# Nanobody edits against an IrrE N-terminal-like domain

The target was an IrrE N-terminal-like domain-containing protein from Bacillales.

Target sequence: MEWINDVIEKYIKKYKTNCPFELAKLLNIHVIFYDLPDEVDGMYYYTKRNKFIFINNKLSEFKQRFVCGHEIGHAELHTKISTPFLRSSTWFSVDRIEVEANYFATHLLLYNQEFENYETKIDILRENGIPYEMERFL

Starting nanobody, numbered sequentially rather than by an antibody scheme: EVQLQESGGGLVQAGGSLRLSCAASGSIFNILVAGWYRQAPGKQREVVAVIIGGRNKLYVDSVKGRFTISRDNAKNTVYLQMNSLKPEDTAVYYCNVLRLNGEPIEEWGKGTLVTVSS

Here is the predicted structure of the unmutated complex.
Amino acid sequence: MEWINDVIEKYIKKYKTNCPFELAKLLNIHVIFYDLPDEVDGMYYYTKRNKFIFINNKLSEFKQRFVCGHEIGHAELHTKISTPFLRSSTWFSVDRIEVEANYFATHLLLYNQEFENYETKIDILRENGIPYEMERFL
Amino acid sequence: EVQLQESGGGLVQAGGSLRLSCAASGSIFNILVAGWYRQAPGKQREVVAVIIGGRNKLYVDSVKGRFTISRDNAKNTVYLQMNSLKPEDTAVYYCNVLRLNGEPIEEWGKGTLVTVSS
Repeated sequence: MEWINDVIEKYIKKYKTNCPFELAKLLNIHVIFYDLPDEVDGMYYYTKRNKFIFINNKLSEFKQRFVCGHEIGHAELHTKISTPFLRSSTWFSVDRIEVEANYFATHLLLYNQEFENYETKIDILRENGIPYEMERFL
Repeated sequence: EVQLQESGGGLVQAGGSLRLSCAASGSIFNILVAGWYRQAPGKQREVVAVIIGGRNKLYVDSVKGRFTISRDNAKNTVYLQMNSLKPEDTAVYYCNVLRLNGEPIEEWGKGTLVTVSS
């Protein structure tokens, strides 16, 4: 996954933000908050050279941040593949495309975090709104 | 300006079927998302089904296997086929369309009442 870290660092240096909502705007990605079924956290959708990220209105702000980062991962790493973010079971996915998007979101959100400021890896994930399953990427 | 007209609601016996239609007027070839929502008396409006693009169909668990959302781009119409209806499906059903006009714009229908008797 080191190549994903290089992509993140390039974006952080260019755009000066690790906020997924700000990054999406700077990447010309449409972020749309919409009422989706409860088990759907979000979706990346590509059509006619437009990139759309749908985020379920019902999610907490922290979960919306992670979902946005995950969908930016699809938008930038898997541009022409539109996939729904179905249920928290996506957190356990071993599918390469979903693993890469989860890794991207995790490392984007934790960019420049000092692990020494936290007692455990789980604490850093929780404080940054990242599902505990993402510990496998730390 | 986009106007949404819903039809197909009414009174039906439990176990029956209805097909809701939502006709969109004007030049609506940039529909990004269409959805059906419902509001039962004393409850908040809830999502029933959403179609993103032409084939990404999403359903609330309580209607999976019974309801089908579809759209016909030639007719600018969104459908909800409701089978095996239950009394708890009784609600006002609203059509929603998210279209792209430089930026995303959401349009709501006025609603159509569905009453399922036991």

Every structure and binding effect described here is a computational prediction, not a measurement.

## A34V

With A34V applied, predicted binding weakened sharply against the parent, the best design so far. The binder's Ala34, in CDR1, had only grazed the target's Tyr34, and the valine design could not be placed reliably. That slight contact did not explain the loss.

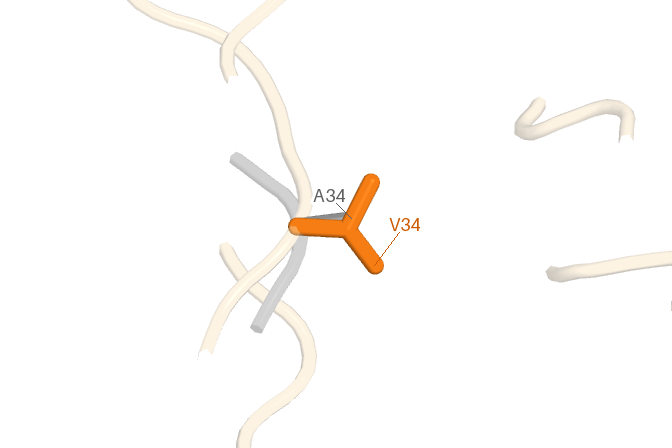
A34V overlaid on the parent's pose, with no target residue near enough to draw; close-ups show old side chains gray, new ones orange and target residues blue. Each close-up shows one of several predicted models, with close polar atoms joined by dashes; some don't hold up in repeat predictions, and the text doesn't count them.

## G35A+G53R+Y59D

The model said G35A+G53R+Y59D greatly weakened the interface. The binder's Gly35 in CDR1 had brushed target Tyr34, while in CDR2 Gly53 lay by target Tyr45, and Tyr59 by target Pro37 and Glu39. No dependable pose emerged. Replacing glycines can strain a backbone, and aspartate might repel Glu39, but neither cause was isolated.

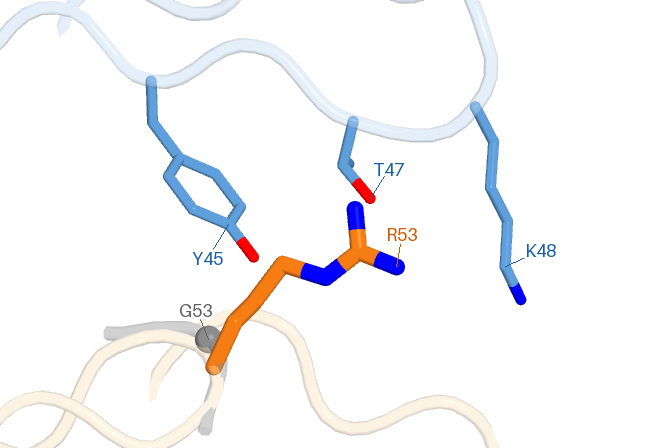
G53R overlaid on the parent's pose, with target Tyr45, Thr47 and Lys48.

## P104D

Put simply, P104D was predicted to make the binder stick far less tightly. Its CDR3 Pro104 had rested on target Ile32, and the variant found no convincing position. Losing a ring that both stiffened the loop and offered a nonpolar surface may have been the cost.

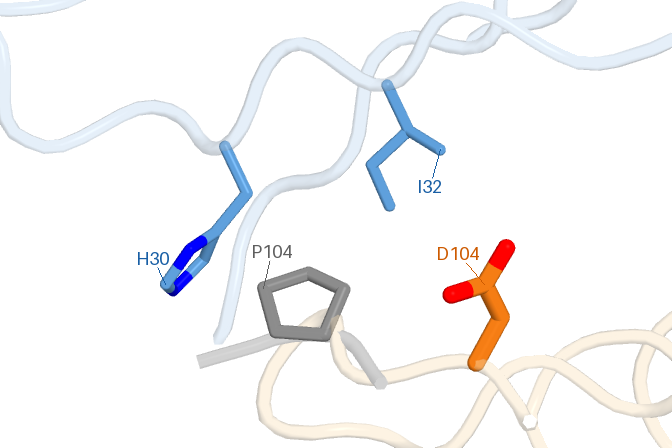
P104D overlaid on the parent's pose, with target His30 and Ile32.

## L58Y

Given L58Y, the design was expected to fall short of the parent. The binder's CDR2 Leu58 had lain against target Pro37 and Val40. In a shifted pose, Tyr58 instead met target His30 and Ile32, hydrogen-bonding to the histidine. Binder Leu32 lost target Tyr45 and Phe54, and binder Val50 lost target Tyr34, which probably outweighed the new bond.

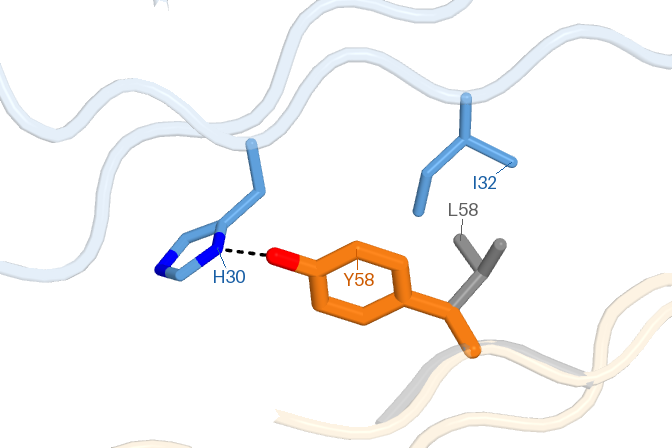
L58Y with target His30 and Ile32, the parent overlaid on the new pose.

## A34F+G53L+Y59K

Under A34F+G53L+Y59K, modelled binding fell steeply. All three binder positions had been marginal contacts: Ala34 with target Tyr34, Gly53 with Tyr45, and Tyr59 with Pro37 and Glu39. Lysine could in principle pair with that glutamate, but no trustworthy complex formed. Added bulk at the two small residues was one possible cause.

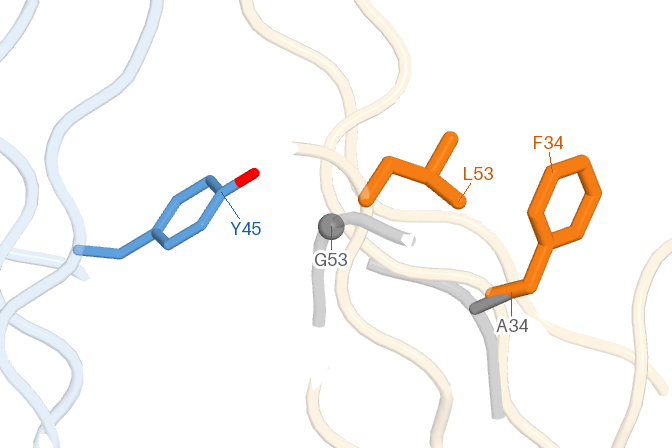
G53L and A34F overlaid on the parent's pose, with target Tyr45.

## L58M

According to the model, L58M weakened the interface severely. Binder Leu58's contacts with target Pro37 and Val40 gave way to an uncertain pose. Methionine is also hydrophobic, though longer and more flexible, so nonpolar character alone seemed insufficient here.

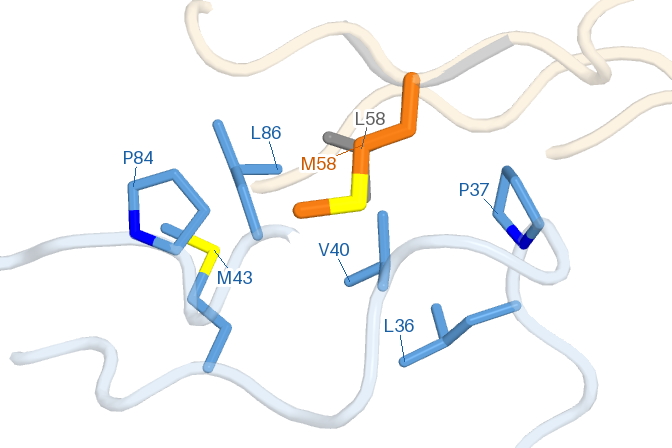
L58M overlaid on the parent's pose, with target residues including Leu36, Pro37 and Val40.

## I52W+G54R+Y59H

I52W+G54R+Y59H left the binder with a much looser predicted grip. In its CDR2, Ile52 had nestled against target Met43, Tyr45 and Phe54, while Gly54 skimmed Tyr45, and Tyr59 skimmed Pro37 and Glu39. The design could not be positioned with confidence. Tryptophan may have overfilled the isoleucine's site, though it was never tried alone.

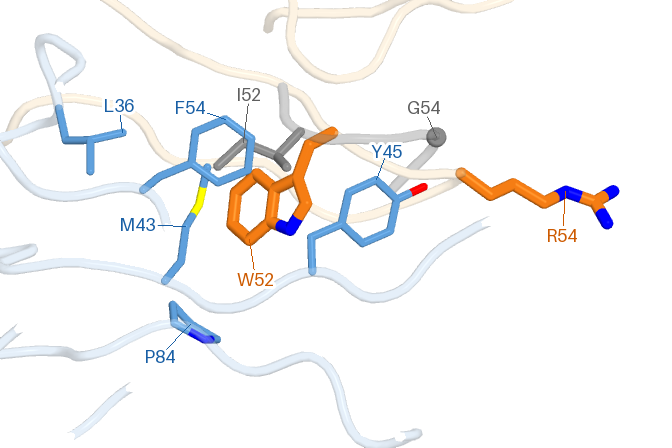
I52W and G54R, with target residues including Met43, Tyr45 and Phe54.

## Y59N

With Y59N, the design was expected to trail the parent. Binder Asn59 touched target Pro37 and Glu39 as faintly as the tyrosine had, so the contacts offered no explanation. The ring may instead have supported the nanobody's own structure.

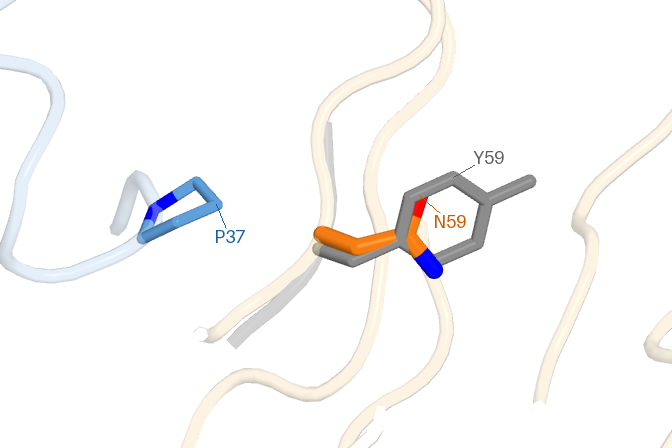
Y59N, with target Pro37.

## P104F

When P104F was applied, computed binding dropped markedly. Phenylalanine could have offered target Ile32 more nonpolar surface than binder Pro104 did, yet no reliable pose resulted. Since aspartate had also fared badly, proline's compact shape or its restraint of CDR3 probably mattered.

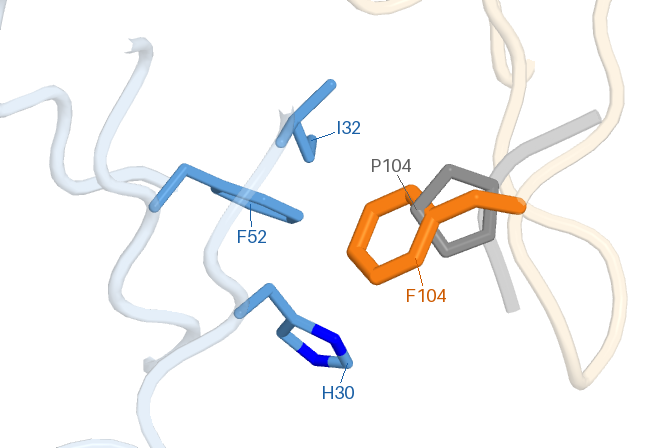
P104F overlaid on the parent's pose, with target His30, Ile32 and Phe52.

## L32I+K57I+P104I

The model gave L32I+K57I+P104I a far weaker interface, with no settled pose. The binder's CDR1 Leu32 had sat against target Tyr45, Phe52 and Phe54, and its Pro104 against target Ile32; its CDR2 Lys57 had made no steady contact. Two hydrophobic contacts were reshaped at once, so blame could not be assigned.

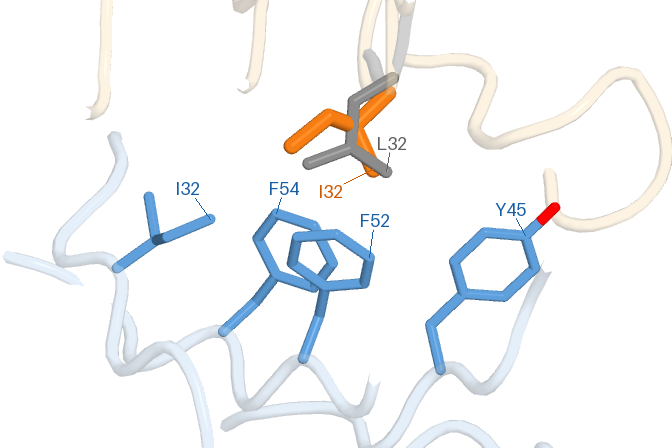
L32I overlaid on the parent's pose, with target Ile32, Tyr45, Phe52 and Phe54.

## L100Y

On this parent, L100Y was predicted to make the binder hold much less tightly. Its CDR3 Leu100 had leaned on target Phe52. Tyrosine can pair well with another aromatic ring, but this design had no credible placement, leaving the cause unclear.

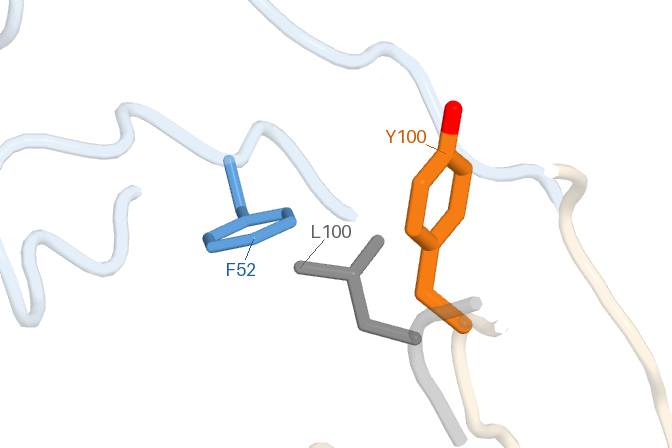
L100Y overlaid on the parent's pose, with target Phe52.

## L32F+Y59F+P104A

Given L32F+Y59F+P104A, the design was expected to bind less well than the parent. It adopted a different pose. Binder position 32 kept target Phe54 but exchanged Tyr45 and Phe52 for Tyr34 and Leu36. Binder Phe59 made no lasting contact, and Ala104 left target Ile32 to graze Met43. The edits apparently disrupted the original fit together or singly, but could not be separated.

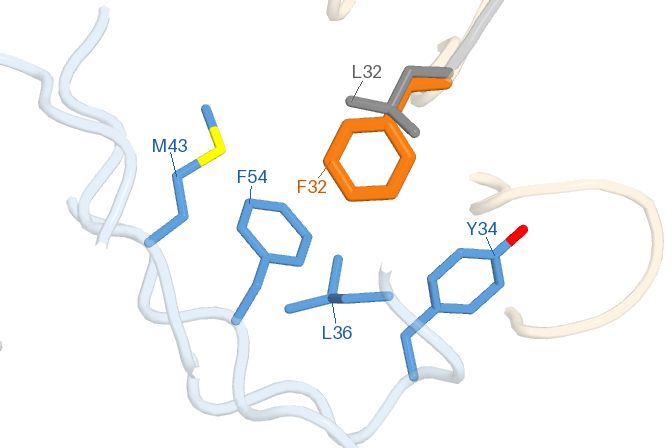
L32F with target Tyr34, Leu36, Met43 and Phe54, the parent overlaid on the new pose.

## N56F

With N56F applied, predicted binding strengthened. The binder's CDR2 Asn56 had reached only target Met43, whereas Phe56 kept that contact and added Tyr45, Ser82 and Phe85. An aromatic ring probably covered this largely nonpolar patch better than a small polar amide could. This design became the parent.

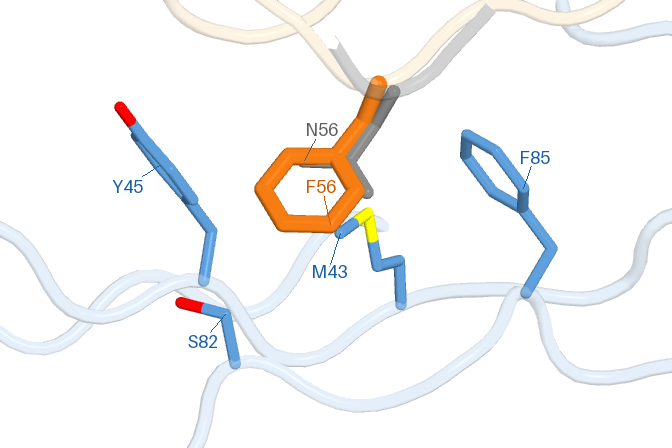
N56F, with target Met43, Tyr45, Ser82 and Phe85.

## L32I

The model said L32I weakened the interface. In the new parent, binder Leu32 met target Phe52 and Phe54; isoleucine kept Phe52 but traded Phe54 for Tyr45. The two side chains are the same size, so branching nearer the backbone likely suited this aromatic cluster less well.

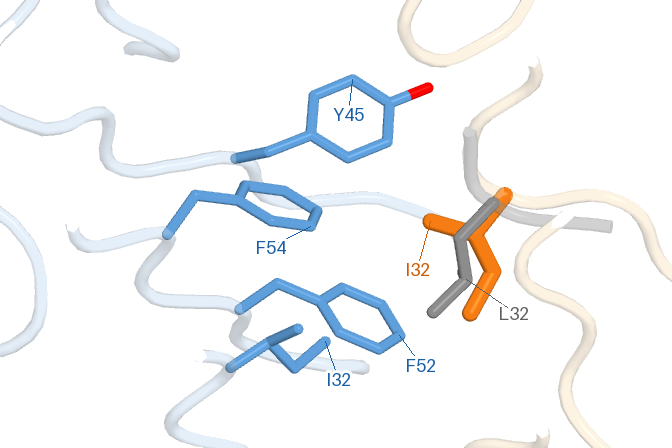
L32I, with target Ile32, Tyr45, Phe52 and Phe54.

## V50S+G53F+L100G

In short, V50S+G53F+L100G was predicted to loosen binding greatly. Binder Phe53 reached target Tyr45, Phe52 and Phe54, where glycine had only skimmed Tyr45, and binder Arg55 gained a hydrogen bond to that tyrosine. However, CDR2 Ser50 hardly reached target Tyr34, which valine had pressed against, and Gly100 gave up target Phe52. Binder Ile52 also lost target Tyr45, and Phe56 lost Ser82. The new contacts apparently could not repay those losses.

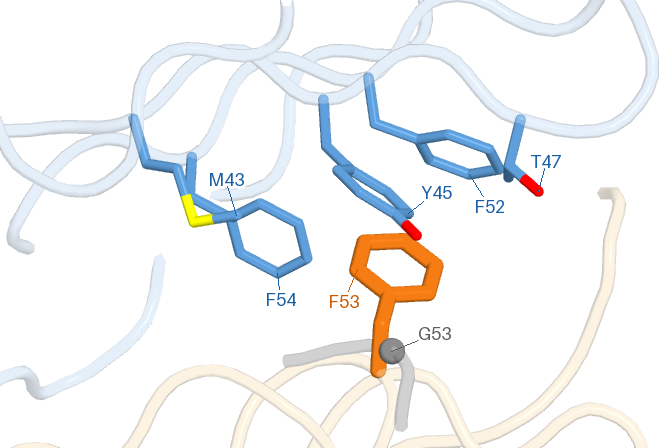
G53F, with target residues including Tyr45, Phe52 and Phe54.

## V50T+L98F+E106D

With V50T+L98F+E106D, the design was expected to fall far below the parent, and its pose was unresolved. All three binder residues had bordered target Tyr34: Val50 directly, CDR3 Leu98 while also touching target Ile32, and CDR3 Glu106 only lightly. Added polarity at 50 or bulk at 98 could have disturbed the fit around that ring.

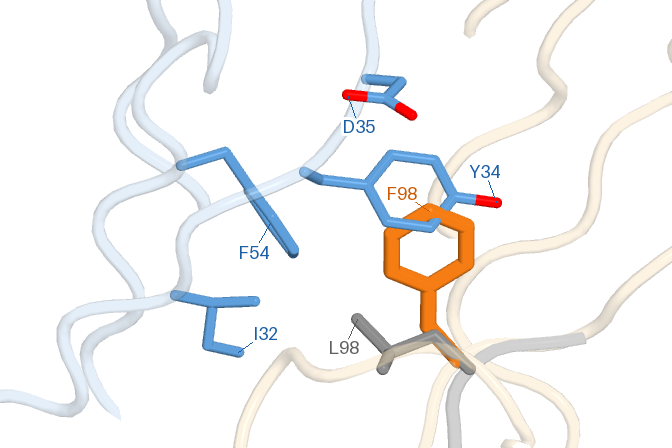
L98F overlaid on the parent's pose, with target Ile32, Tyr34, Asp35 and Phe54.

## V50L+I52M+F56L

When V50L+I52M+F56L was applied, modelled binding weakened. Binder Leu50 stayed on target Tyr34, and Leu98 gained target Phe54. But binder Met52 kept only target Met43 and Phe54, losing Tyr45 and Phe85, and Leu56 retained just Met43. Thinner coverage of this patch was the likely cost, consistent with the earlier gain from Phe56.

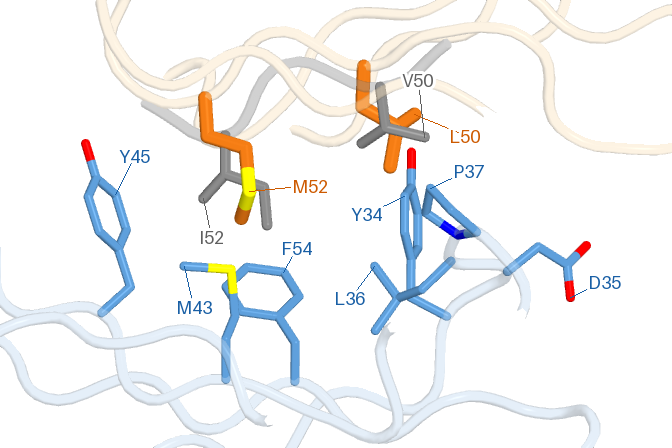
I52M and V50L, with target residues including Tyr34, Met43, Tyr45 and Phe54.

## G54E+L58A+L100Y

The model said G54E+L58A+L100Y strengthened the interface, and all three edits were carried forward. Binder Glu54 brushed target Tyr45, where glycine had made no steady contact. Ala58 kept target Pro37, gave up Val40 and Phe85, and met Glu39. Tyr100 kept target Phe52 while adding contact and a hydrogen bond with His30.

Elsewhere, binder Asn30 gained a hydrogen bond to target Lys48, Val50 moved from target Tyr34 to Pro37, and Phe56 gained target Val40. Binder Ile52 and Phe56 both lost target Tyr45. The smaller alanine may have let CDR2 resettle, but no edit could be credited individually. L100Y had fared badly alone on the starting design, so its effect seemed to depend on the other edits, possibly including N56F.

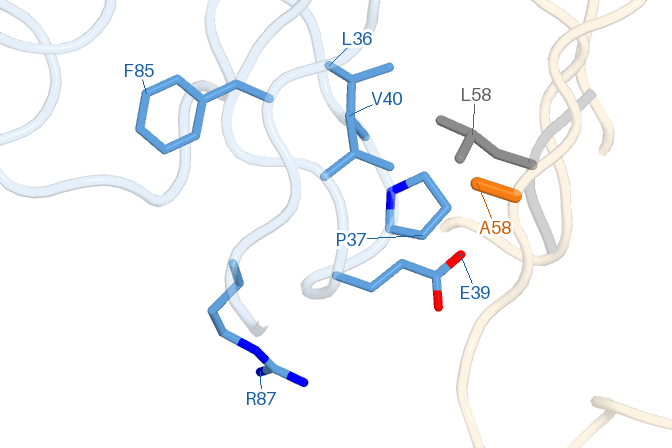
L58A, with target residues including Pro37, Glu39, Val40 and Phe85.

## The resulting design

The best design carried G54E+N56F+L58A+L100Y. It had a confidently modelled interface and was predicted to bind far better than the starting nanobody.

Final sequence: EVQLQESGGGLVQAGGSLRLSCAASGSIFNILVAGWYRQAPGKQREVVAVIIGERFKAYVDSVKGRFTISRDNAKNTVYLQMNSLKPEDTAVYYCNVLRYNGEPIEEWGKGTLVTVSS

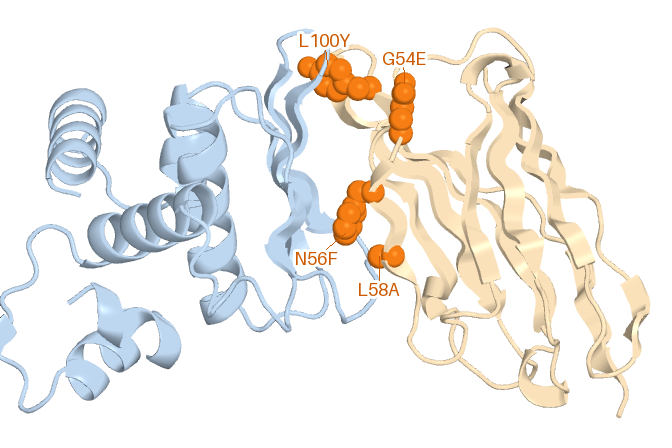
The final complex, with the target pale blue, the binder pale orange and side chains that differ from the start as orange spheres.

## What the predictions favored

The predictions favored closely fitted hydrophobic side chains over the target's strands. Binder Leu32 covered target Tyr45, Phe52 and Phe54, and did better than isoleucine. Binder Val33 and Leu98 shared target Tyr34 and Phe54, Ile52 met Met43 and Phe54, and Pro104 met Ile32. Binder Val47 and Val50 covered the target's loop at Leu36 and Pro37.

An aromatic ring at binder position 56 was the only gain traced to a single edit, and it ended up against target Val40, Met43, Pro84 and Leu86. Alanine at 58 and tyrosine at 100 were favored only in combination, alongside Glu54.

Polar contacts completed the interface: hydrogen bonds from binder Asn30 to target Lys48, Tyr37 to the Asp35 backbone, Asn96 to Tyr34 and Tyr100 to His30. Binder Lys64 formed a salt bridge with target Glu39, although binder Asp61 remained near that same negative charge and was never edited.

The predictions argued against valine at binder position 34, tyrosine or methionine at 58, and replacing Pro104 or Tyr59. Designs that replaced Val50, Ile52 or Gly53 also lost ground, though always with other edits present. New contacts were generally not favored when they came at the expense of the existing hydrophobic fit across the target's strands.